Mutating a minibinder against a DUF4336 domain-containing protein

The chemical problem at this site is how to cover a largely hydrophobic surface, rich in leucine and proline, that also carries basic side chains and backbone groups in need of polar partners. The target is a DUF4336 domain-containing protein from Alphaproteobacteria, possibly just one domain of it, and the binder is a helical miniprotein of 73 residues. All structures and binding outcomes here are computational estimates, and none has been measured.

Target sequence: MRKSRLRLDHDLAGAAPEPWAGEIEQRVVPGAGGFREVAFFHQPSRSLLLTDLVQNLEPGKLPPLVRPLARLAGVTAPEGGTPAYLRALLRLRRRDAAEAARQMLAWQPERVIFAHGAWFELDGTAALRRALSWLLR

Starting binder: MSLFKKAFFDDENFDKRLKDFSKFMKDPPNEAGKEFKENFGDIDPNSPNYKEELKKRFEEGFELMEEFLKKQQ

The predicted pose of the binder on its target:
């Protein structure tokens, strides 16, 4: 039975489970302070699954006091981005984090799904490149 | 979680951000500036506790953001 949500196991670093090999790709995005995020790419749907690396909060859905702070954190729609505190952690591992970002772009995702805010439903590769431009420079 | 607060309230970084914020509030360039004025403009810049009041408001805002994000999970 196919899992509709693409099951994410914390102990599966580096490789997809054997029964789904070739359908799901994985890449660890490392940072300092023990930060790591496992990105999953589902090949048939061309969907990239992230958790906290990219957020895209719609200002109109935010409480008023939160809106200016979300903008300062760099995570507001339509461009989205990586929260400022996480950018600092990723910069301490910049070479490895940037390599992971390039891999995610090389997968050419059509859509990008993440935990917070509006997903990139169309043109996912271009949107992801914009959201992670701070890392790729 | 509380990493937003740690990143913003490091003593050295907070003073620099407070200076930038003050300049931004005097000459807001866009919709973001209006939002800052609406949410922070009631704090009296002549108050002897101005910095402390701003810091408290930022803390309240980041706590609310963390709560909001938890609800979306």
């Amino acid at each position: 039975m196919r899992k509709s949500r693409l099951r994410l196991d914390h102990d599966l670093a580096g490789a997809a489970p054997e029964p789904w090999a070739g359908e799901i790709e994985q890449r660890v995005v490392p940072g300092a302070g023990g930060f790591r995020e496992v990105a999953f790419f589902h090949q048939p749907s061309r969907s990239l699954l992230l958790t906290d690396l990219v957020q895209n909060l719609e200002p109109g859905k935010l409480p008023p006091l939160v809106r200016p702070l979300a903008r300062l954190a760099g995570v507001t729609a339509p461009e989205g981005g990586t929260p400022a505190y996480l950018r600092a952690l990723l910069r301490l591992r910049r070479r490895d984090a940037a390599e992971a970002a390039r891999q995610m772009l090389a997968w050419q995702p059509e859509r990008v799904i993440f935990a917070h805010g509006a997903w990139f439903e169309l043109d996912g590769t271009a949107a992801l490149r914009r959201a992670l431009s701070w890392l790729l420079r | 979680m509380s990493l937003f607060k740690k990143a913003f309230f490091d003593d050295e970084n907070f003073d620099k951000r407070l200076k930038d914020f003050s300049k931004f509030m005097k000459d807001p360039p866009n919709e973001a500036g209006k939002e800052f004025k609406e949410n922070f403009g009631d704090i009296d810049p002549n108050s002897p506790n101005y910095k402390e009041e701003l810091k408290k408001r930022f803390e309240e805002g980041f706590e609310l953001m963390e709560e909001f994000l938890k609800k979306q999970q």

Each mutant is compared with the parent sequence, meaning the best design so far. Mutations always refer to the binder.

Against the target, Asn39Leu makes for a worse predicted binder. Asn39, in helix 3, packs against target Pro64 and Leu65 and hydrogen bonds to their backbone. Leucine is similar in size but cannot make those bonds, which may be why the mutant has no reliable binding pose.

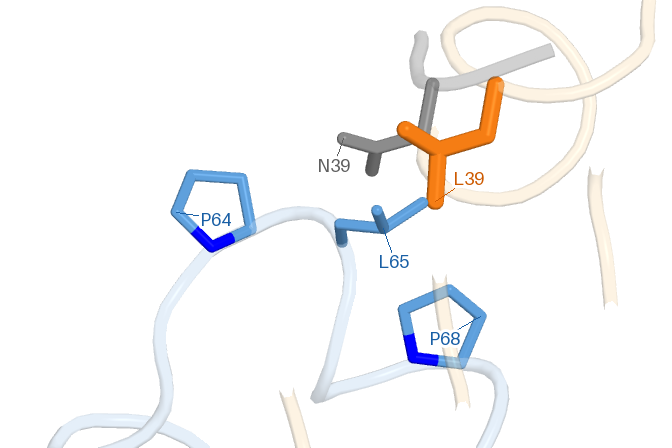
Asn39Leu, with the old side chain in gray, the new one in orange and target Pro64, Leu65 and Pro68 in blue. Dashes in these pictures mark polar contacts in a single prediction; only those that persist from model to model count as bonds in the text.

Of the parent sequence and the Phe68Asp mutant, the better predicted binder is the parent. Phe68, in helix 4, rests on target Leu62 and Pro63. The mutant cannot be placed with confidence, plausibly because a short, charged side chain covers that nonpolar patch poorly.

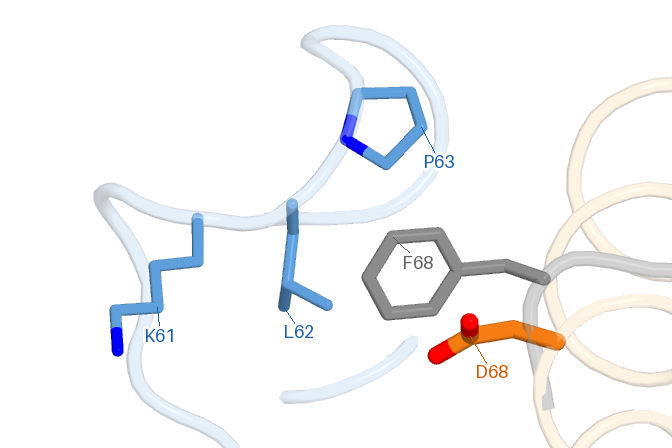
Phe68Asp laid onto the parent's pose, beside target Lys61, Leu62 and Pro63.

I'd call Glu35Trp a loser for predicted binding. Glu35, in helix 3, lies against target Arg67, Pro68 and Arg71 and forms a salt bridge with Arg71. Tryptophan removes the charge and adds bulk, and either could account for the uncertain pose.

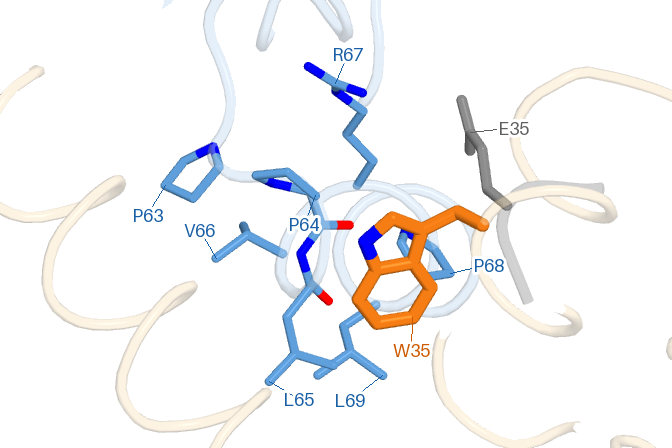
Glu35Trp laid onto the parent's pose, along the target stretch from Pro63 to Leu69.

Under Phe40Trp, the interface is expected to weaken. Phe40, in helix 3, packs against target Leu65, whereas the mutant finds no convincing pose. Both residues are aromatic, so I suspect the larger ring system simply fits badly.

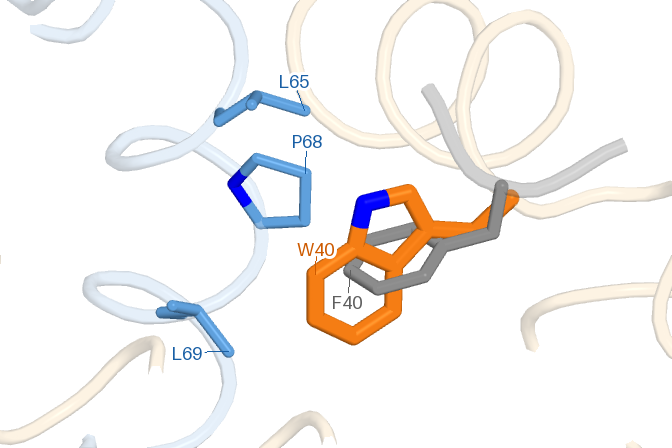
Phe40Trp near target Leu65, Pro68 and Leu69.

The Arg17His mutant should, by prediction, bind more tightly, and it becomes the parent sequence. Neither residue at this helix 2 position keeps a steady contact with the target. Elsewhere, binder Leu3 loses target Tyr85, and binder Phe4 loses target Ala73 and Pro83. The contacts do not explain the gain.

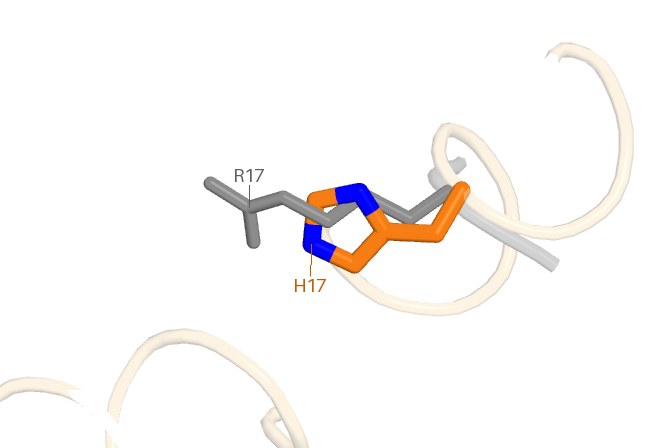
Arg17His, with no target residue close enough to be drawn.

With Phe4Met, predicted binding goes down. In the current parent, Phe4 of helix 1 packs against target Tyr85. Methionine is hydrophobic too, but its pose is unreliable, suggesting that a flexible chain is a poor substitute for a flat ring here.

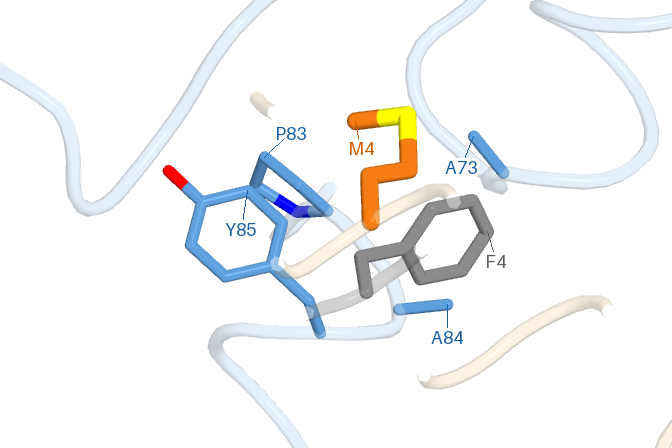
Phe4Met near target Ala73, Pro83, Ala84 and Tyr85.

Arg57Ser makes for a far worse predicted binder. Arg57, in helix 4, packs against target Leu65, presumably through the nonpolar part of its long side chain. Serine probably cannot reach that far, and no dependable pose emerges.

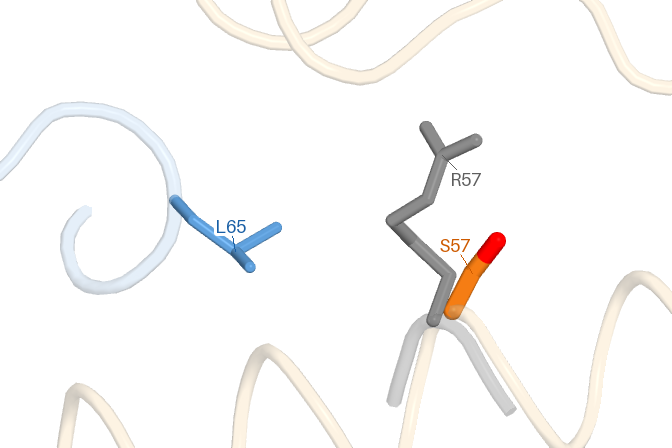
Arg57Ser laid onto the parent's pose, beside target Leu65.

Between the parent sequence and Glu31Pro, neither is clearly the better predicted binder, so the parent stays. Glu31, in helix 3, only grazes target Arg71, and proline makes no lasting contact. There seems to be little to lose.

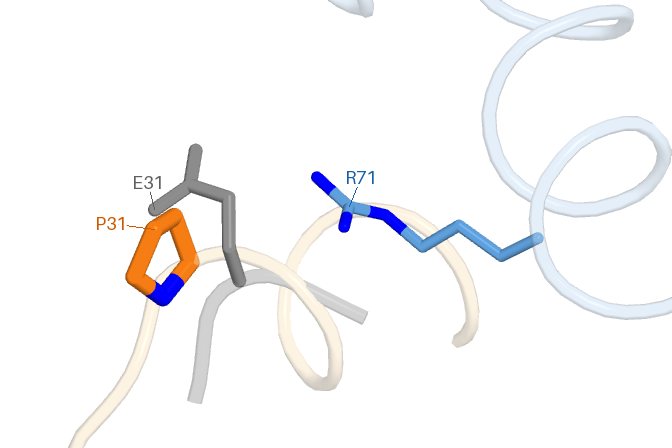
Glu31Pro near target Arg71.

I'd call Gly61Tyr a heavy loser for predicted binding. Gly61, in helix 4, just brushes target Leu65, Val66 and Leu69. The mutant has no trustworthy pose, probably because a phenol ring needs far more room than this gap offers.

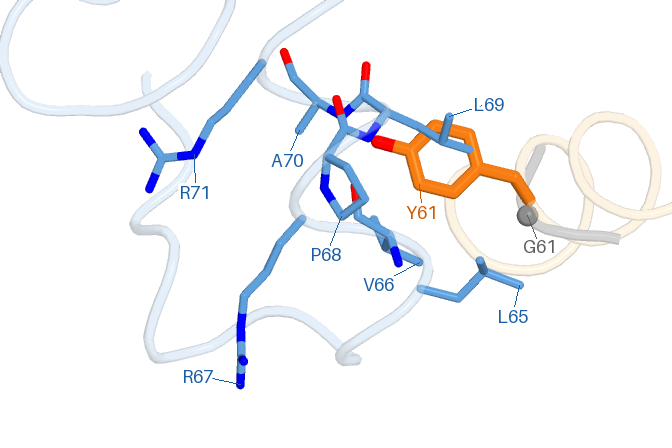
Gly61Tyr laid onto the parent's pose, against the target stretch from Leu65 to Arg71.

Under Gly61Ile, the modelled interface becomes much weaker. Isoleucine chemically matches the same three aliphatic target residues, yet the pose is again uncertain. Its branched side chain is probably still too bulky.

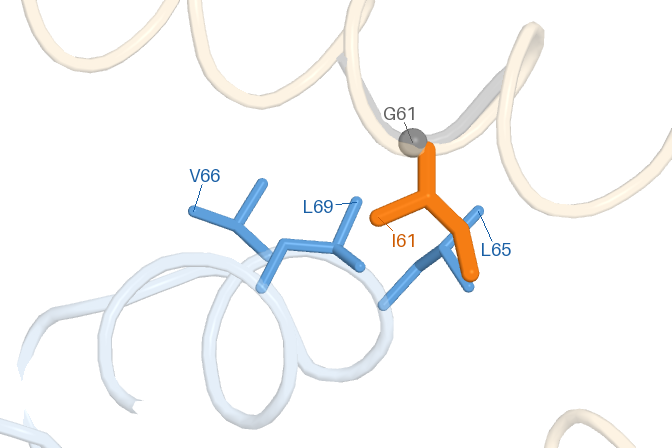
Gly61Ile laid onto the parent's pose, against target Leu65, Val66 and Leu69.

The Glu60Met mutant is expected to bind much less tightly than the parent sequence. Glu60, in helix 4, has only a glancing contact with target Leu65, and the mutant cannot be docked convincingly. So small a contact does not explain so large a loss.

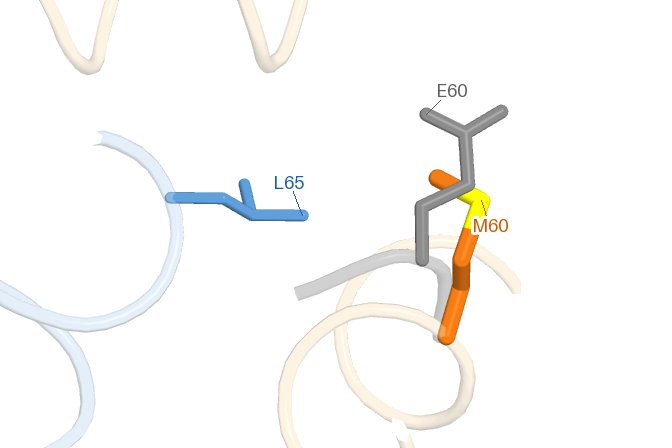
Glu60Met near target Leu65.

With Gly61Ala, predicted binding goes up, and this mutant becomes the parent sequence. Where glycine hardly touched the target, the methyl group packs against its Leu65 and Leu69. Alanine probably fills a gap too small for isoleucine or tyrosine, and it also favors a helix more than glycine does. Elsewhere, binder Phe8 gains target Leu69 and binder Ala32 gains target Arg71, while binder Glu35 loses target Pro68 and binder Leu69 loses target Leu57.

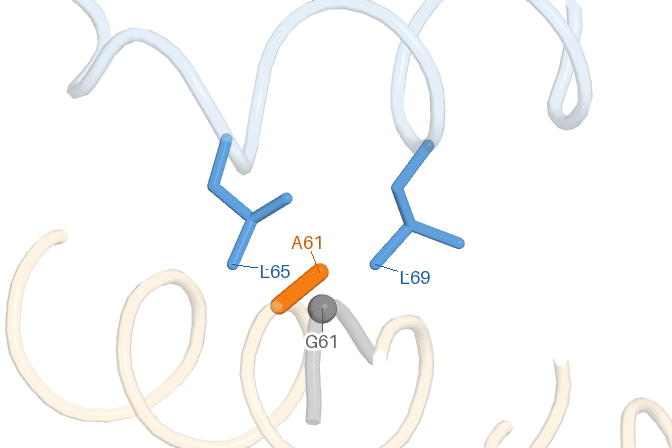
Gly61Ala beside target Leu65 and Leu69.

Phe68Trp makes for a far better predicted binder and is carried forward. Phe68 by now packs against target Lys61, Leu62 and Pro63. Tryptophan keeps all three and adds a hydrogen bond to the Lys61 backbone. An indole offers both a broad nonpolar face and an NH donor, which likely suits this patch in a way that aspartate cannot.

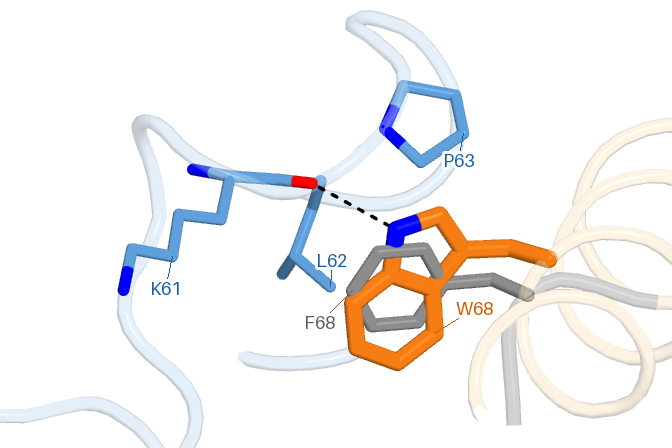
Phe68Trp beside target Lys61, Leu62 and Pro63.

Of the parent sequence and Phe58Tyr, the better predicted binder is the parent, by a wide margin. Phe58, in helix 4, packs against target Leu69 and Leu72, while the mutant has no reliable pose. The added hydroxyl may be crowded, or buried among leucines with no hydrogen bonding partner.

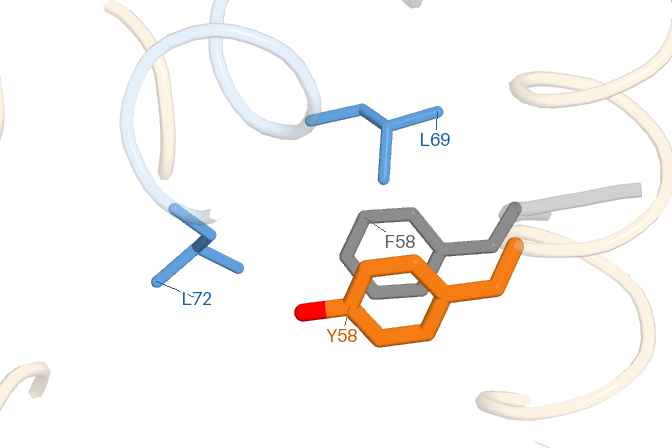
Phe58Tyr near target Leu69 and Leu72.

I'd call Glu35Asp neutral for predicted binding, and it is not kept. Aspartate preserves the packing against target Arg67 and the salt bridge to Arg71, and adds a salt bridge to Arg67. Meanwhile, binder Phe24 loses its contact with target Arg71. Taken with the tryptophan result, this suggests that either acid will do.

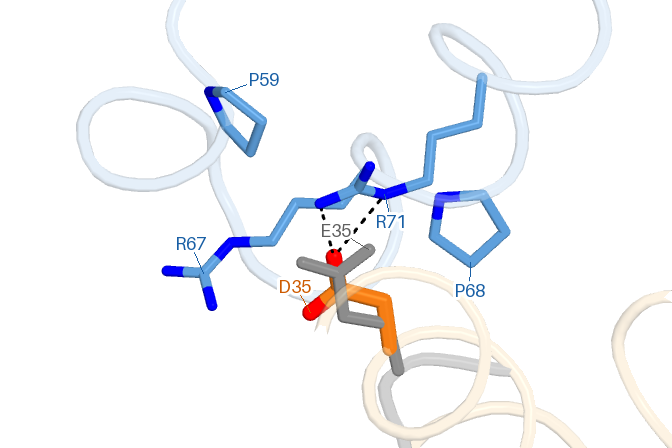
Glu35Asp near target Pro59, Arg67, Pro68 and Arg71.

Under Glu31Pro, now made in the updated parent sequence, the modelled interface is about as strong as before, and the parent stays. Neither residue holds a steady target contact this time, consistent with a position outside the working interface.

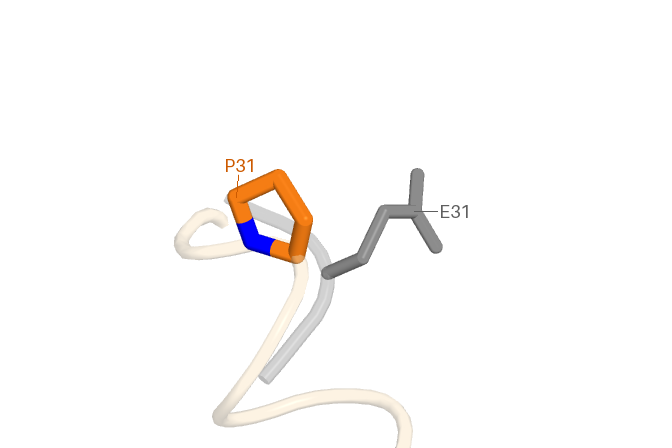
Glu31Pro in the updated parent, with no target residue close enough to be drawn.

The Asn39Ala mutant should, by prediction, bind far less tightly than the parent sequence. Alanine still packs against target Leu65 and Pro68, but the asparagine's hydrogen bond to the Pro64 backbone is gone. Binder Phe24 also loses target Arg71, and binder Ala61 loses target Leu69. Since leucine fares poorly here too, the polar amide is probably what matters.

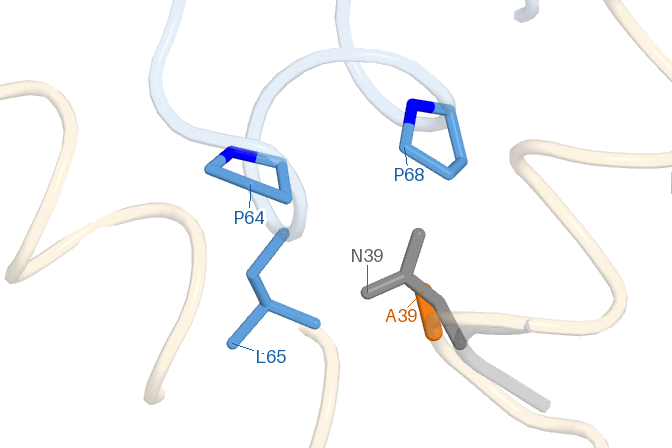
Asn39Ala near target Pro64, Leu65 and Pro68.

With Met65Tyr, predicted binding goes up, and the mutation joins the parent sequence. Met65, in helix 4, packs against target Val66 and Leu69. Tyrosine keeps Val66 and trades Leu69 for target Leu57. The rigid ring may bridge the target's helix and neighboring loop better than methionine does.

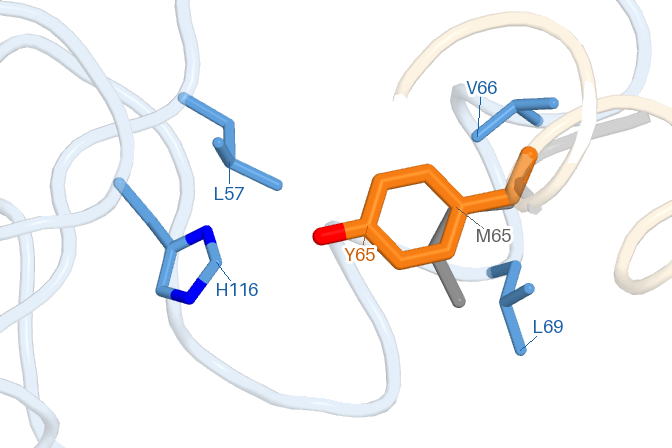
Met65Tyr near target Leu57, Val66, Leu69 and His116.

Glu60Met, made in this newer parent, again makes for a far worse predicted binder. Glu60 now packs against target Leu65, and the mutant has no dependable pose. Methionine ought to suit a leucine, so packing is a poor explanation. The charge may matter in some way the contacts do not show.

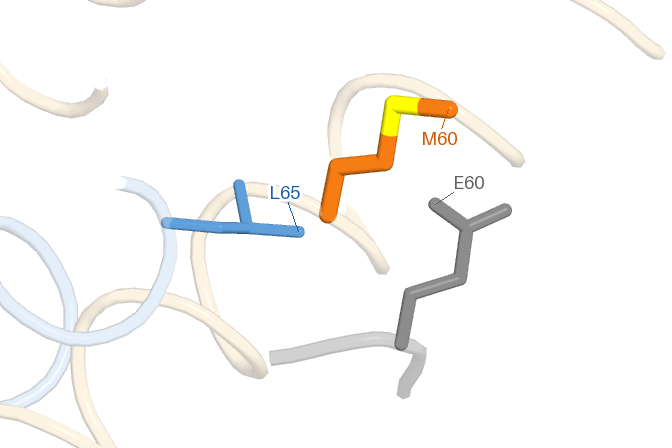
Glu60Met laid onto the updated parent's pose, beside target Leu65.

The best design overall is Arg17His + Gly61Ala + Met65Tyr + Phe68Trp. It is predicted to bind far better than the starting binder, and its interface is modelled with confidence.

Final binder: MSLFKKAFFDDENFDKHLKDFSKFMKDPPNEAGKEFKENFGDIDPNSPNYKEELKKRFEEAFELYEEWLKKQQ

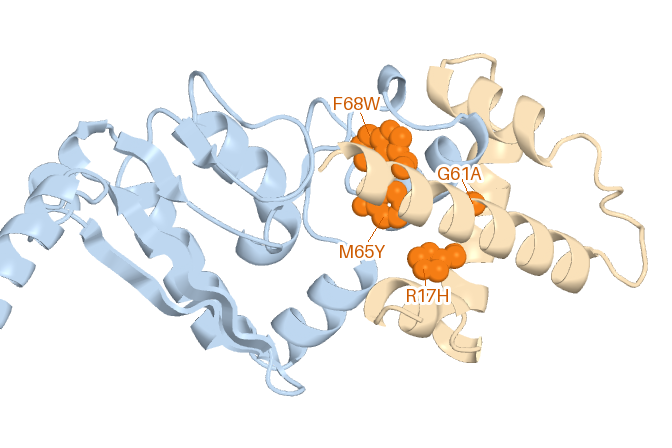
The final complex, with the target in pale blue, the binder in pale orange and the side chains that differ from the start as orange spheres.

What the predictions favor for this target is a closely fitted hydrophobic cover over its Leu65, Pro68, Leu69 and Leu72, supplied largely by binder Phe8, Phe24, Phe36, Phe40, Phe58 and Phe62. Among the residues tried, phenylalanine is preferred at binder positions 40 and 58, and at position 4, which meets target Tyr85. Position 61 does best with a single methyl group, position 65 with tyrosine reaching target Leu57, and position 68 with tryptophan over target Lys61 to Pro63.

The favored polar partners are binder Asn39, bonded to the target backbone around Pro64, and an acid at binder position 35 facing target Arg71. Binder Arg57 and Glu60 are best left beside target Leu65, while His17 helps for no visible reason and position 31 tolerates proline. The predictions argue against bulk at 61, a larger ring at 40, a hydroxyl at 58, an acid at 68, a short side chain at 57, and hydrophobic replacements at 35, 39 or 60, however greasy the neighboring surface looks.